The target was an N-acetyltransferase domain-containing protein from Bacteroidota: MKEEFLTIPLVKNETDHQYEITIDGSKAFITYRENPAMITLLHTEVEPALQGNGASTAVIEKTLDAIEQSGKKLNPLCPLVVAYIKRHPEWKRIVTEQSKSLD

The starting binder was a 118-residue nanobody (VHH): QVQLQESGGGLVQAGGSLRLSCAASGYTSSILAMGWYRQAPGKEREFVAAISRSGNTNYADSVKGRFTISRDNAKNTVYLQMNSLKPEDTAVYYCAAAPESRRFFTYWGQGTQVTVSS

A model of the two together, with the target as the first chain:
């Protein structure tokens, strides 16, 4: 992720069930479901002003780190998260056993 | 290994000011960003401000215009100037650092108490 994104906080929005970052009033976010053991990532969206600047990569990376720090496992249903993990297979360490066969 | 030590907390009346300091020691050349989080009793820890090694800053909306983060690169120290303090700013303030190896805030200080009386 770009260095300038390091200072941007990830927010876990529990009302709307999404992990989000906000940059100059525009959002990039990943919707989720959660149970005590697992977080399922469902859909990634980047508002138009942030498209093409790496914001989807930033929100995905920040979300994967937050899930790891929580001690929960990841069920990656979101296509952008699946594609990211294929490029960065080290993240399979937090993926549930049912999803570890990502191709 | 990085160690973080906060200082400068205390009791202040609403409308007053405090300046927090965080000194980093250890393998400080690996630090890409430093910042401040806070936690009030019964609440989740929340982001306050951060500054990258290149000088980029970010602030929580609740503190914009009142708080200023700055950095002394020679001392590996970050400062949080807190002006126009409100009772809602009462919390334990934690310094945090993001190393190259993780690119996220993974080193944390012990915290310093800030109490704003009305």
């Amino acid at each position: 992720m770009k260095e300038e994104f390091l200072t941007i906080p990830l927010v876990k929005n529990e009302t709307d069930h999404q992990y989000e970052i906000t940059i100059d009033g525009s959002k990039a976010f990943i919707t989720y479901r959660e149970n005590p053991a697992m977080i399922t990532l469902l859909h990634t969206e980047v508002e138009p002003a942030l498209q093409g600047n790496g914001a989807s990569t930033a929100v995905i990376e920040k979300t994967l780190d937050a899930i790891e720090q929580s001690g929960k496992k990841l069920n990656p249903l979101c296509p952008l998260v699946v594609a990211y993990i294929k490029r960065h297979p080290e993240w399979k360490r937090i993926v549930t056993e049912q999803s570890k066969s990502l191709d | 290994q990085v160690q973080l030590q906060e200082s400068g907390g205390g009791l202040v009346q609403a409308g007053g000011s405090l300046r927090l300091s965080c000194a980093a020691s250890g393998y400080t050349s690996s630090i890409l960003a430093m910042g401040w989080y806070r936690q009030a009793p019964g609440k989740e820890r929340e982001f306050v401000a951060a500054i990258s090694r290149s000088g980029n800053t970010n602030y929580a909306d609740s503190v914009k215009g009142r708080f200023t983060i700055s950095r002394d690169n020679a001392k590996n120290t970050v400062y949080l100037q807190m002006n126009s303090l409100k009772p809602e700013d009462t919390a334990v303030y934690y310094c945090a650092a993001a190393p190259e190896s993780r690119r996220f805030f993974t080193y944390w200080g012990q915290g310093t108490q800030v109490t704003v009386s009305s």

The site on the target combined its N-terminal stretch, from M1 to L10, with helical residues including E61, K62, D65, A66, E68, Q69, W91 and R93. It was rich in acidic side chains, with hydrophobic groups among them.

All structures and effects on binding here were computational predictions, and none was measured. Residues are numbered sequentially along each chain, without an antibody numbering scheme. Each mutant was made from, and compared with, the current lead, meaning the best design up to that point.

## Mutant 1: N56P, N58H

N56P and N58H, both in the binder's CDR2 loop, reduced predicted target engagement relative to the starting design. Proline restricts the backbone and histidine adds a ring, but neither design could be placed reliably on the target, so contacts could not explain the drop.

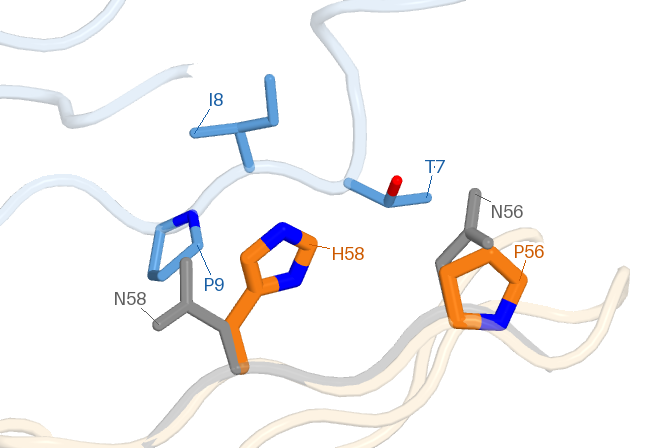
Binder N58H and N56P near target T7, I8 and P9, with the old binder laid onto the new pose, old side chains in gray, new ones in orange and target residues in blue. Here and below, any dashes link polar atoms that lie close in one sampled model; the discussion ignores those that don't recur across predictions.

## Mutant 2: L32N, S54G, F104Y

With L32N in CDR1, S54G in CDR2 and F104Y in CDR3, predicted binding went down. Two hydrophobic positions became more polar and a serine lost its side chain, while the binding orientation remained uncertain.

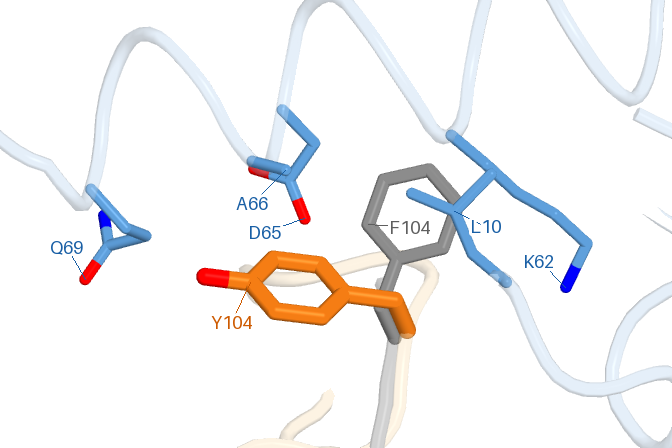
Binder F104Y near target K62, D65 and A66, with the old binder laid onto the new pose.

## Mutant 3: L32N, N58Y

The L32N and N58Y mutant was predicted to bind worse. It put a polar amide in CDR1 and an aromatic ring in CDR2, but gave no dependable complex from which to assign blame.

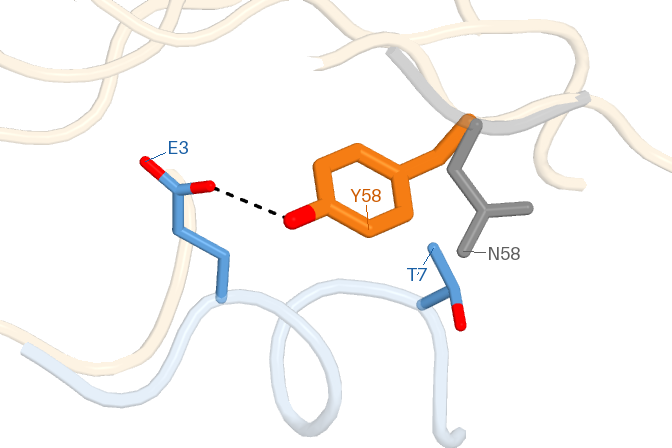
Binder N58Y near target E3 and T7, with the old binder overlaid on the new pose.

## Mutant 4: P99T

P99T left predicted target engagement comparable to that of the current lead. Removing a proline can loosen a loop such as CDR3, but no clear binding mode emerged, and the substitution was not kept.

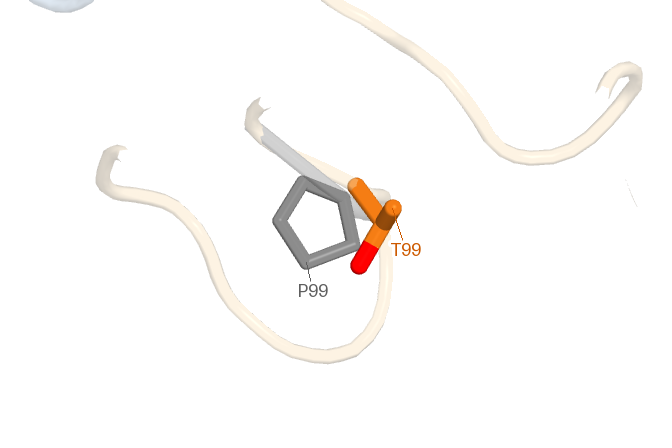
Binder P99T, with the old binder laid onto the new pose and no target residue close enough to draw.

## Mutant 5: S52T, F104Y

S52T and F104Y sent computed binding downward. These were modest additions, a methyl group in CDR2 and a hydroxyl in CDR3, and with the nanobody's placement still unresolved, the cause was unclear.

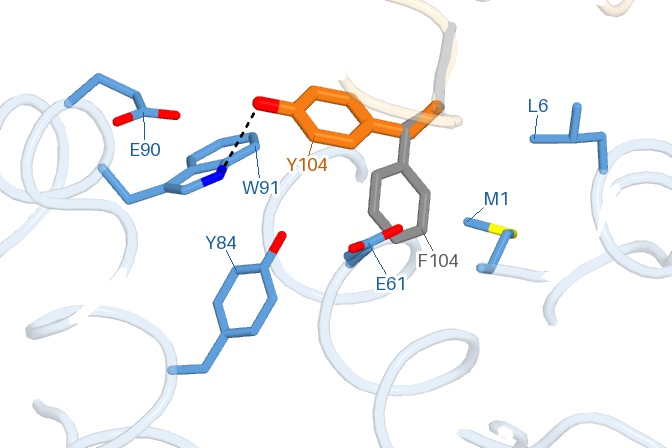
Binder F104Y near target M1, E61 and W91, with the old binder superimposed on the new pose.

## Mutant 6: L32N, S54G, N58Y

Combining L32N, S54G and N58Y gave a nanobody expected to bind worse. Regrouping these earlier substitutions produced no interpretable interface either, and the starting design remained the current lead.

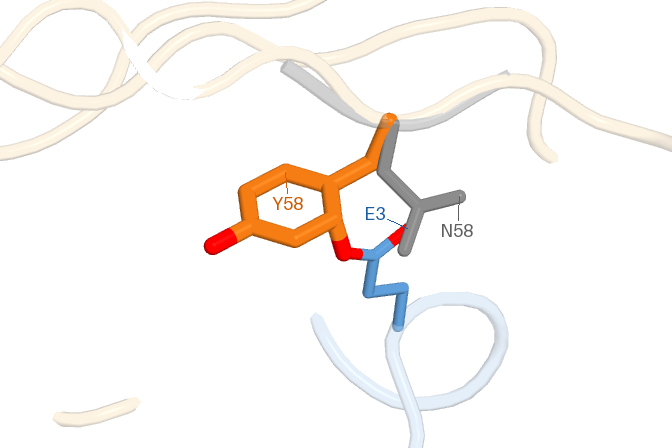
Binder N58Y near target E3, with the old binder laid onto the new pose.

## Mutant 7: R103F, F104I, F105L

The CDR3 substitutions R103F, F104I and F105L greatly improved predicted target engagement, and all three entered the current lead.

The nanobody now had a well-defined position. Its F103 lay against target M1, E61, K62, D65 and W91, while its backbone there hydrogen-bonded to K62 and D65. Binder I104 packed against target K62, D65 and A66 and added a backbone hydrogen bond to D65. Binder L105 made no consistent contact.

A phenyl ring plausibly suited the methionine, the tryptophan and the hydrocarbon portions of the charged side chains around it. Because the substitutions arrived together, however, the gain belonged to the set.

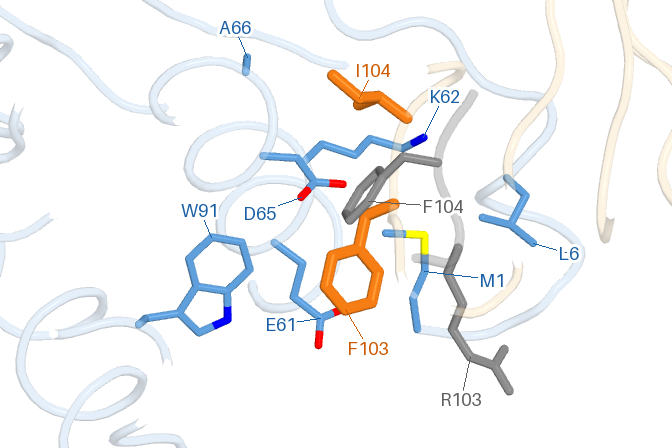
Binder R103F and F104I among target M1, E61, K62, D65, A66 and W91.

## Mutant 8: S52L

With S52L, predicted binding fell steeply. In the current lead, this CDR2 serine rested against target E3 and hydrogen-bonded to it. Leucine is bulkier and has no hydroxyl to offer a carboxylate, and either difference could explain why the mutant no longer had a reliable pose.

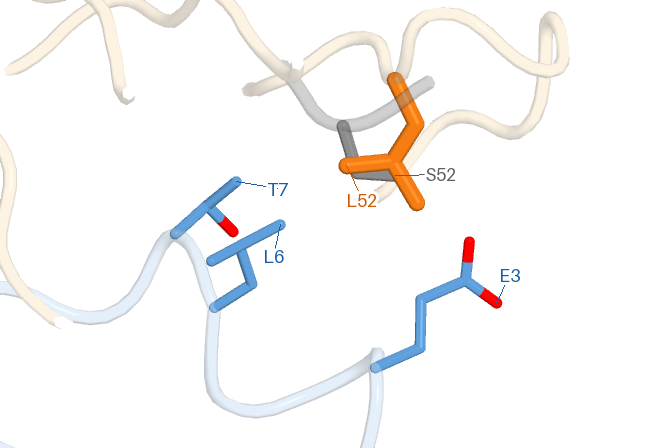
Binder S52L beside target E3, L6 and T7.

## Mutant 9: S52D, N56D

The S52D and N56D mutant was predicted to bind far worse, and its placement became uncertain. Binder S52 had hydrogen-bonded to target E3, and N56 to target T7. Putting negative charges near target E3 and E4 probably exchanged favorable polar contacts for repulsion.

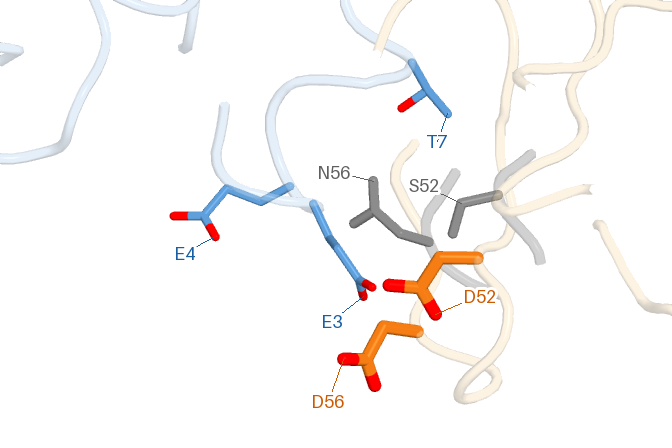
Binder S52D and N56D beside target E3, E4 and T7.

## Mutant 10: R102D, F103D, I104L

R102D, F103D and I104L sharply reduced modelled engagement and left no convincing complex. Binder R102 had formed salt bridges with target D65 and E68, despite lying near the target's positive R93, while F103 and I104 supplied packing. Reversing the charge and replacing the ring with another acid likely made CDR3 a poor match for this acidic helix.

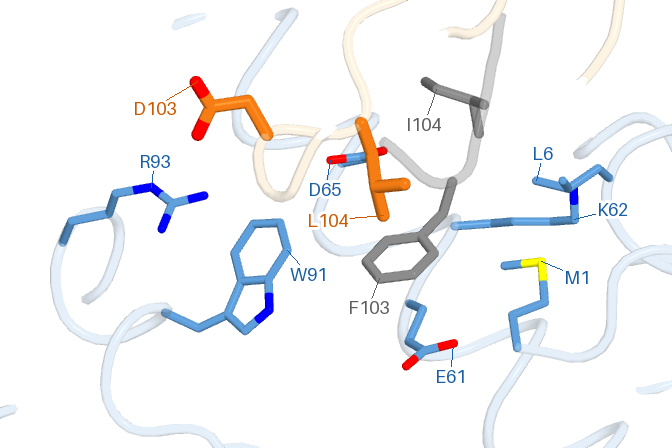
Binder I104L and F103D near target E61, K62, D65 and W91, with the mutant laid onto the earlier design's pose.

## Mutant 11: L32Y, T57R, R102P

For L32Y, T57R and R102P, the predicted direction of binding was far downward, with no clear orientation remaining. Binder L32 had packed against target L6, and T57 had only grazed target T7. Proline could not reproduce the salt bridges of binder R102 and may have distorted CDR3, though the two larger side chains could also have interfered.

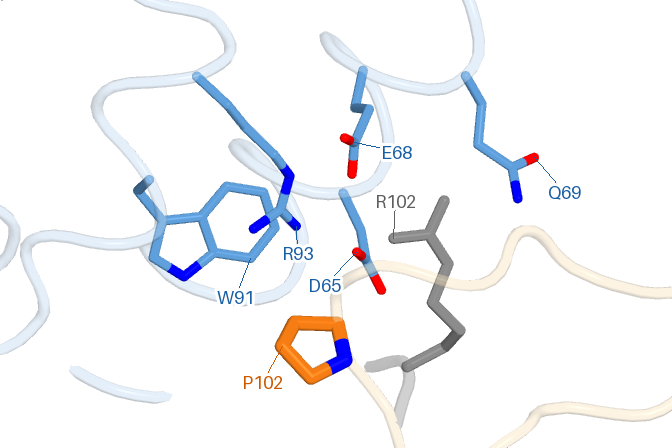
Binder R102P near target D65, E68 and R93, with the mutant overlaid on the earlier design's pose.

## Mutant 12: S54H, F103V

The mutant carrying S54H and F103V was expected to bind worse, although it kept a defined pose. Binder H54 preserved the serine's hydrogen bonds to target E3 and added packing there. Binder V103 kept the backbone hydrogen bonds and picked up target L6, but lost W91.

Losing that aromatic contact may have mattered, though the histidine's effect was not isolated. An unfavorable approach between binder E44 and target E14 also disappeared, without offsetting the decline.

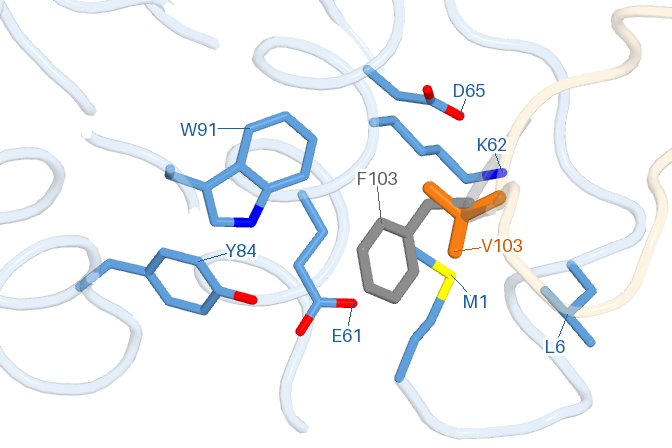
Binder F103V among target M1, L6, E61, K62, D65 and W91.

## Mutant 13: F103L

F103L alone greatly reduced predicted engagement, and the nanobody could no longer be placed with confidence. Leucine is hydrophobic too, so the result suggested that the flat ring mattered against target M1 and W91. Size alone was no explanation, since the smaller valine had fared less badly alongside S54H. The contacts did not resolve that difference.

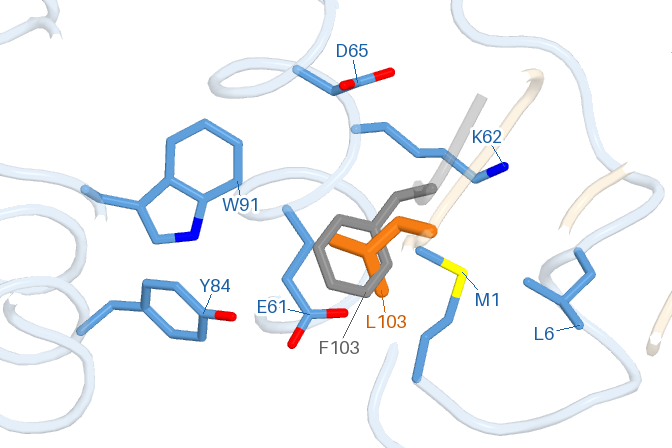
Binder F103L among target M1, L6, E61, K62, D65 and W91.

## Mutant 14: S54D, R102H, I104L

S54D, R102H and I104L drove computed binding sharply down and left the pose in doubt. Aspartate replaced a binder hydroxyl that had bonded to target E3, and histidine, usually neutral, was unlikely to sustain the salt bridges to target D65 and E68. Leucine also changed the shape presented to target K62 and A66. Any of these could have contributed.

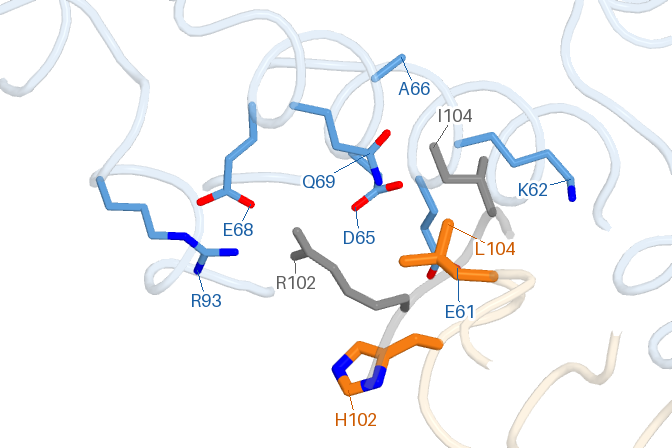
Binder I104L and R102H near target K62, D65, A66 and E68.

## Mutant 15: T57S, N58M, F103L

The T57S, N58M and F103L mutant was predicted to bind far worse, without a trustworthy pose. Binder T57 had made little contact, but N58 had packed against target T7 and hydrogen-bonded to its backbone, a role ill suited to methionine. Since F103L alone had already caused a large drop, this said little about the other two substitutions.

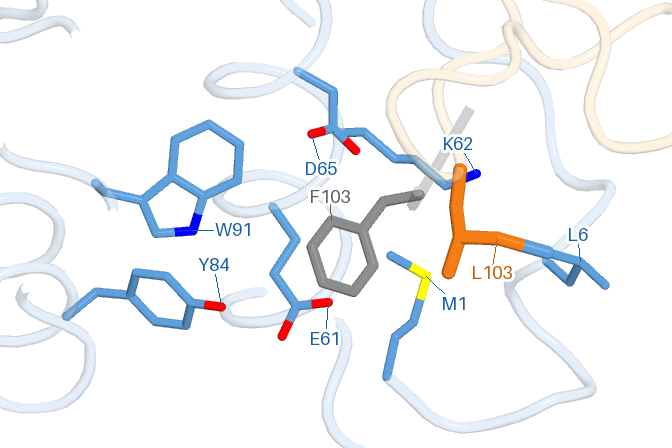
Binder F103L near target M1, E61, K62, D65 and W91.

## Mutant 16: N56I, T106S

N56I and T106S improved predicted engagement, and both were carried into the current lead. Binder position 56 gave up a hydrogen bond to target T7 and instead packed against E3 and E4, plausibly along the glutamates' carbon chains. In CDR3, S106 only brushed target Q69, where threonine had packed. The new CDR2 packing seemed the likelier source of the gain, but neither substitution was tried alone.

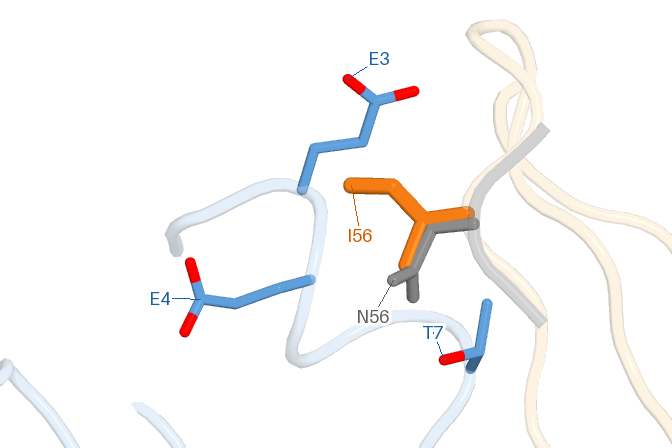
Binder N56I beside target E3, E4 and T7.

## Mutant 17: S52K, N58L, R102N

With S52K, N58L and R102N, modelled binding dropped a long way and the orientation became unreliable. The binder lost the serine that bonded to target E3, the amide that bonded to T7's backbone, and the charge paired with D65 and E68. Lysine might seem a natural partner for E3, but it may have been too long for that position.

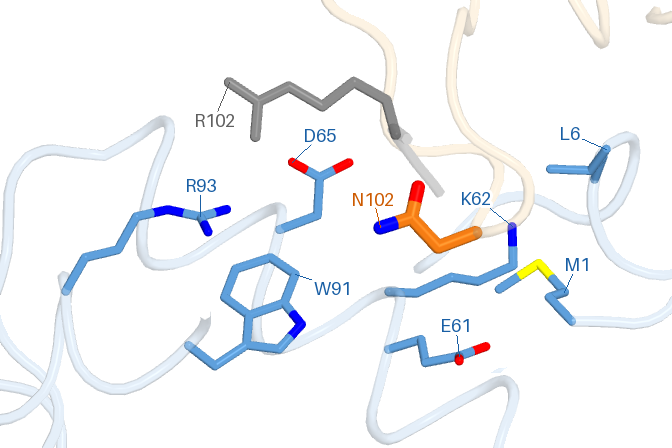
Binder R102N near target E61, D65 and R93, with the mutant laid onto the earlier design's pose.

## Mutant 18: R53Y, I56K, I104H

The R53Y, I56K and I104H mutant was expected to bind far worse, though it retained a pose. Binder Y53 lost the backbone hydrogen bond to target E3, and K56 only skimmed target E4 and T7 in place of isoleucine's packing.

Binder H104 formed side-chain hydrogen bonds to target D65 and Q69, but lost the K62 packing and the backbone bond to D65. The new polar contacts apparently could not make up for the losses across both loops.

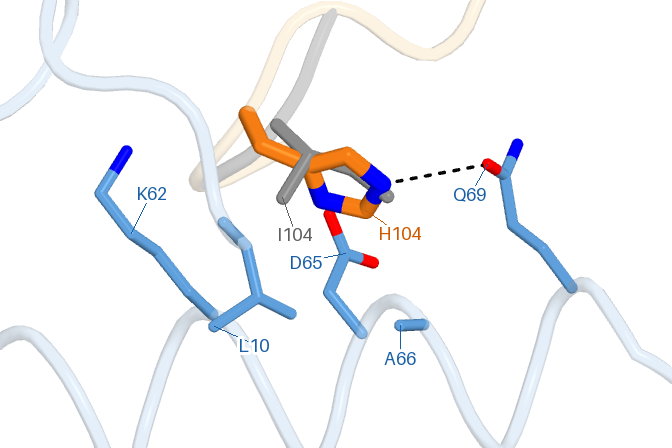
Binder I104H among target L10, K62, D65, A66 and Q69.

## Mutant 19: S101G

S101G improved predicted target engagement and joined the current lead. Neither serine nor glycine made a lasting target contact at this CDR3 position. Nearby, binder S106 now packed against target Q69, while R102 lost its packing against target D65 but kept its salt bridges. Glycine's flexibility may have let the loop settle differently, although direct contacts did not explain the gain.

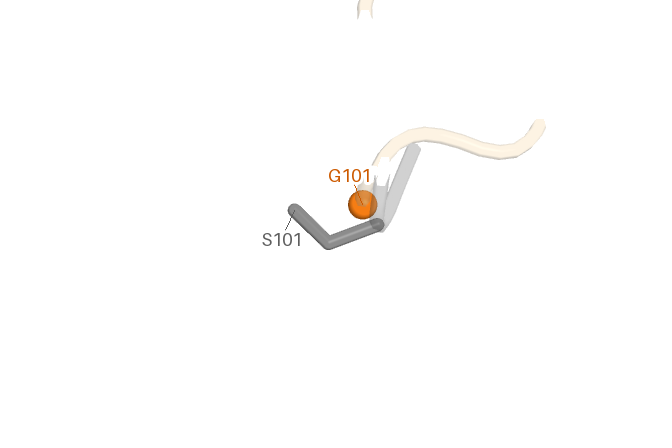
Binder S101G, with no target residue close enough to draw.

## What this target wants

The best design was mutant 19, carrying N56I, S101G, R103F, F104I, F105L and T106S. It had a confidently modelled interface and was predicted to bind far better than the starting nanobody.

Its sequence was: QVQLQESGGGLVQAGGSLRLSCAASGYTSSILAMGWYRQAPGKEREFVAAISRSGITNYADSVKGRFTISRDNAKNTVYLQMNSLKPEDTAVYYCAAAPEGRFILSYWGQGTQVTVSS

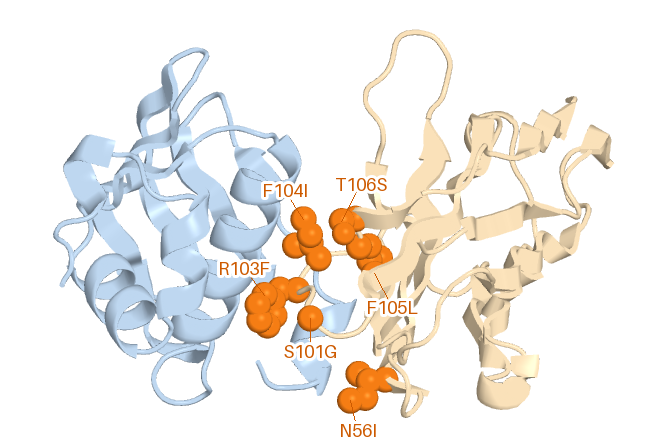
The whole final complex, with the target in pale blue, the binder in pale orange and side chains that differ from the start as orange spheres.

The predictions favored a CDR3 that met the acidic helix with both charge and hydrophobic shape. Binder R102 paired with target D65 and E68, aromatic F103 reached M1 and W91, and branched I104 covered K62 and A66, with backbone hydrogen bonds supporting the last two positions. The evidence was most direct for phenylalanine at 103 and for glycine at the non-contacting position 101.

Along the target's N-terminal stretch, they favored small hydrogen-bond donors at binder positions 52 and, less certainly, 54, both facing E3. The preferred design also had hydrophobic I56 against target E3 and E4, and the amide of N58 on T7's backbone. Binder L32, A50 and framework F47 added nonpolar contacts with target L6, T7 and P9, respectively.

The predictions argued against leucine at binder position 52 or 103. More tentatively, because these came from combined substitutions, they disfavored acidic side chains facing either acidic patch, removal of the positive charge at 102, and lysine or histidine in place of the packing isoleucines at 56 and 104.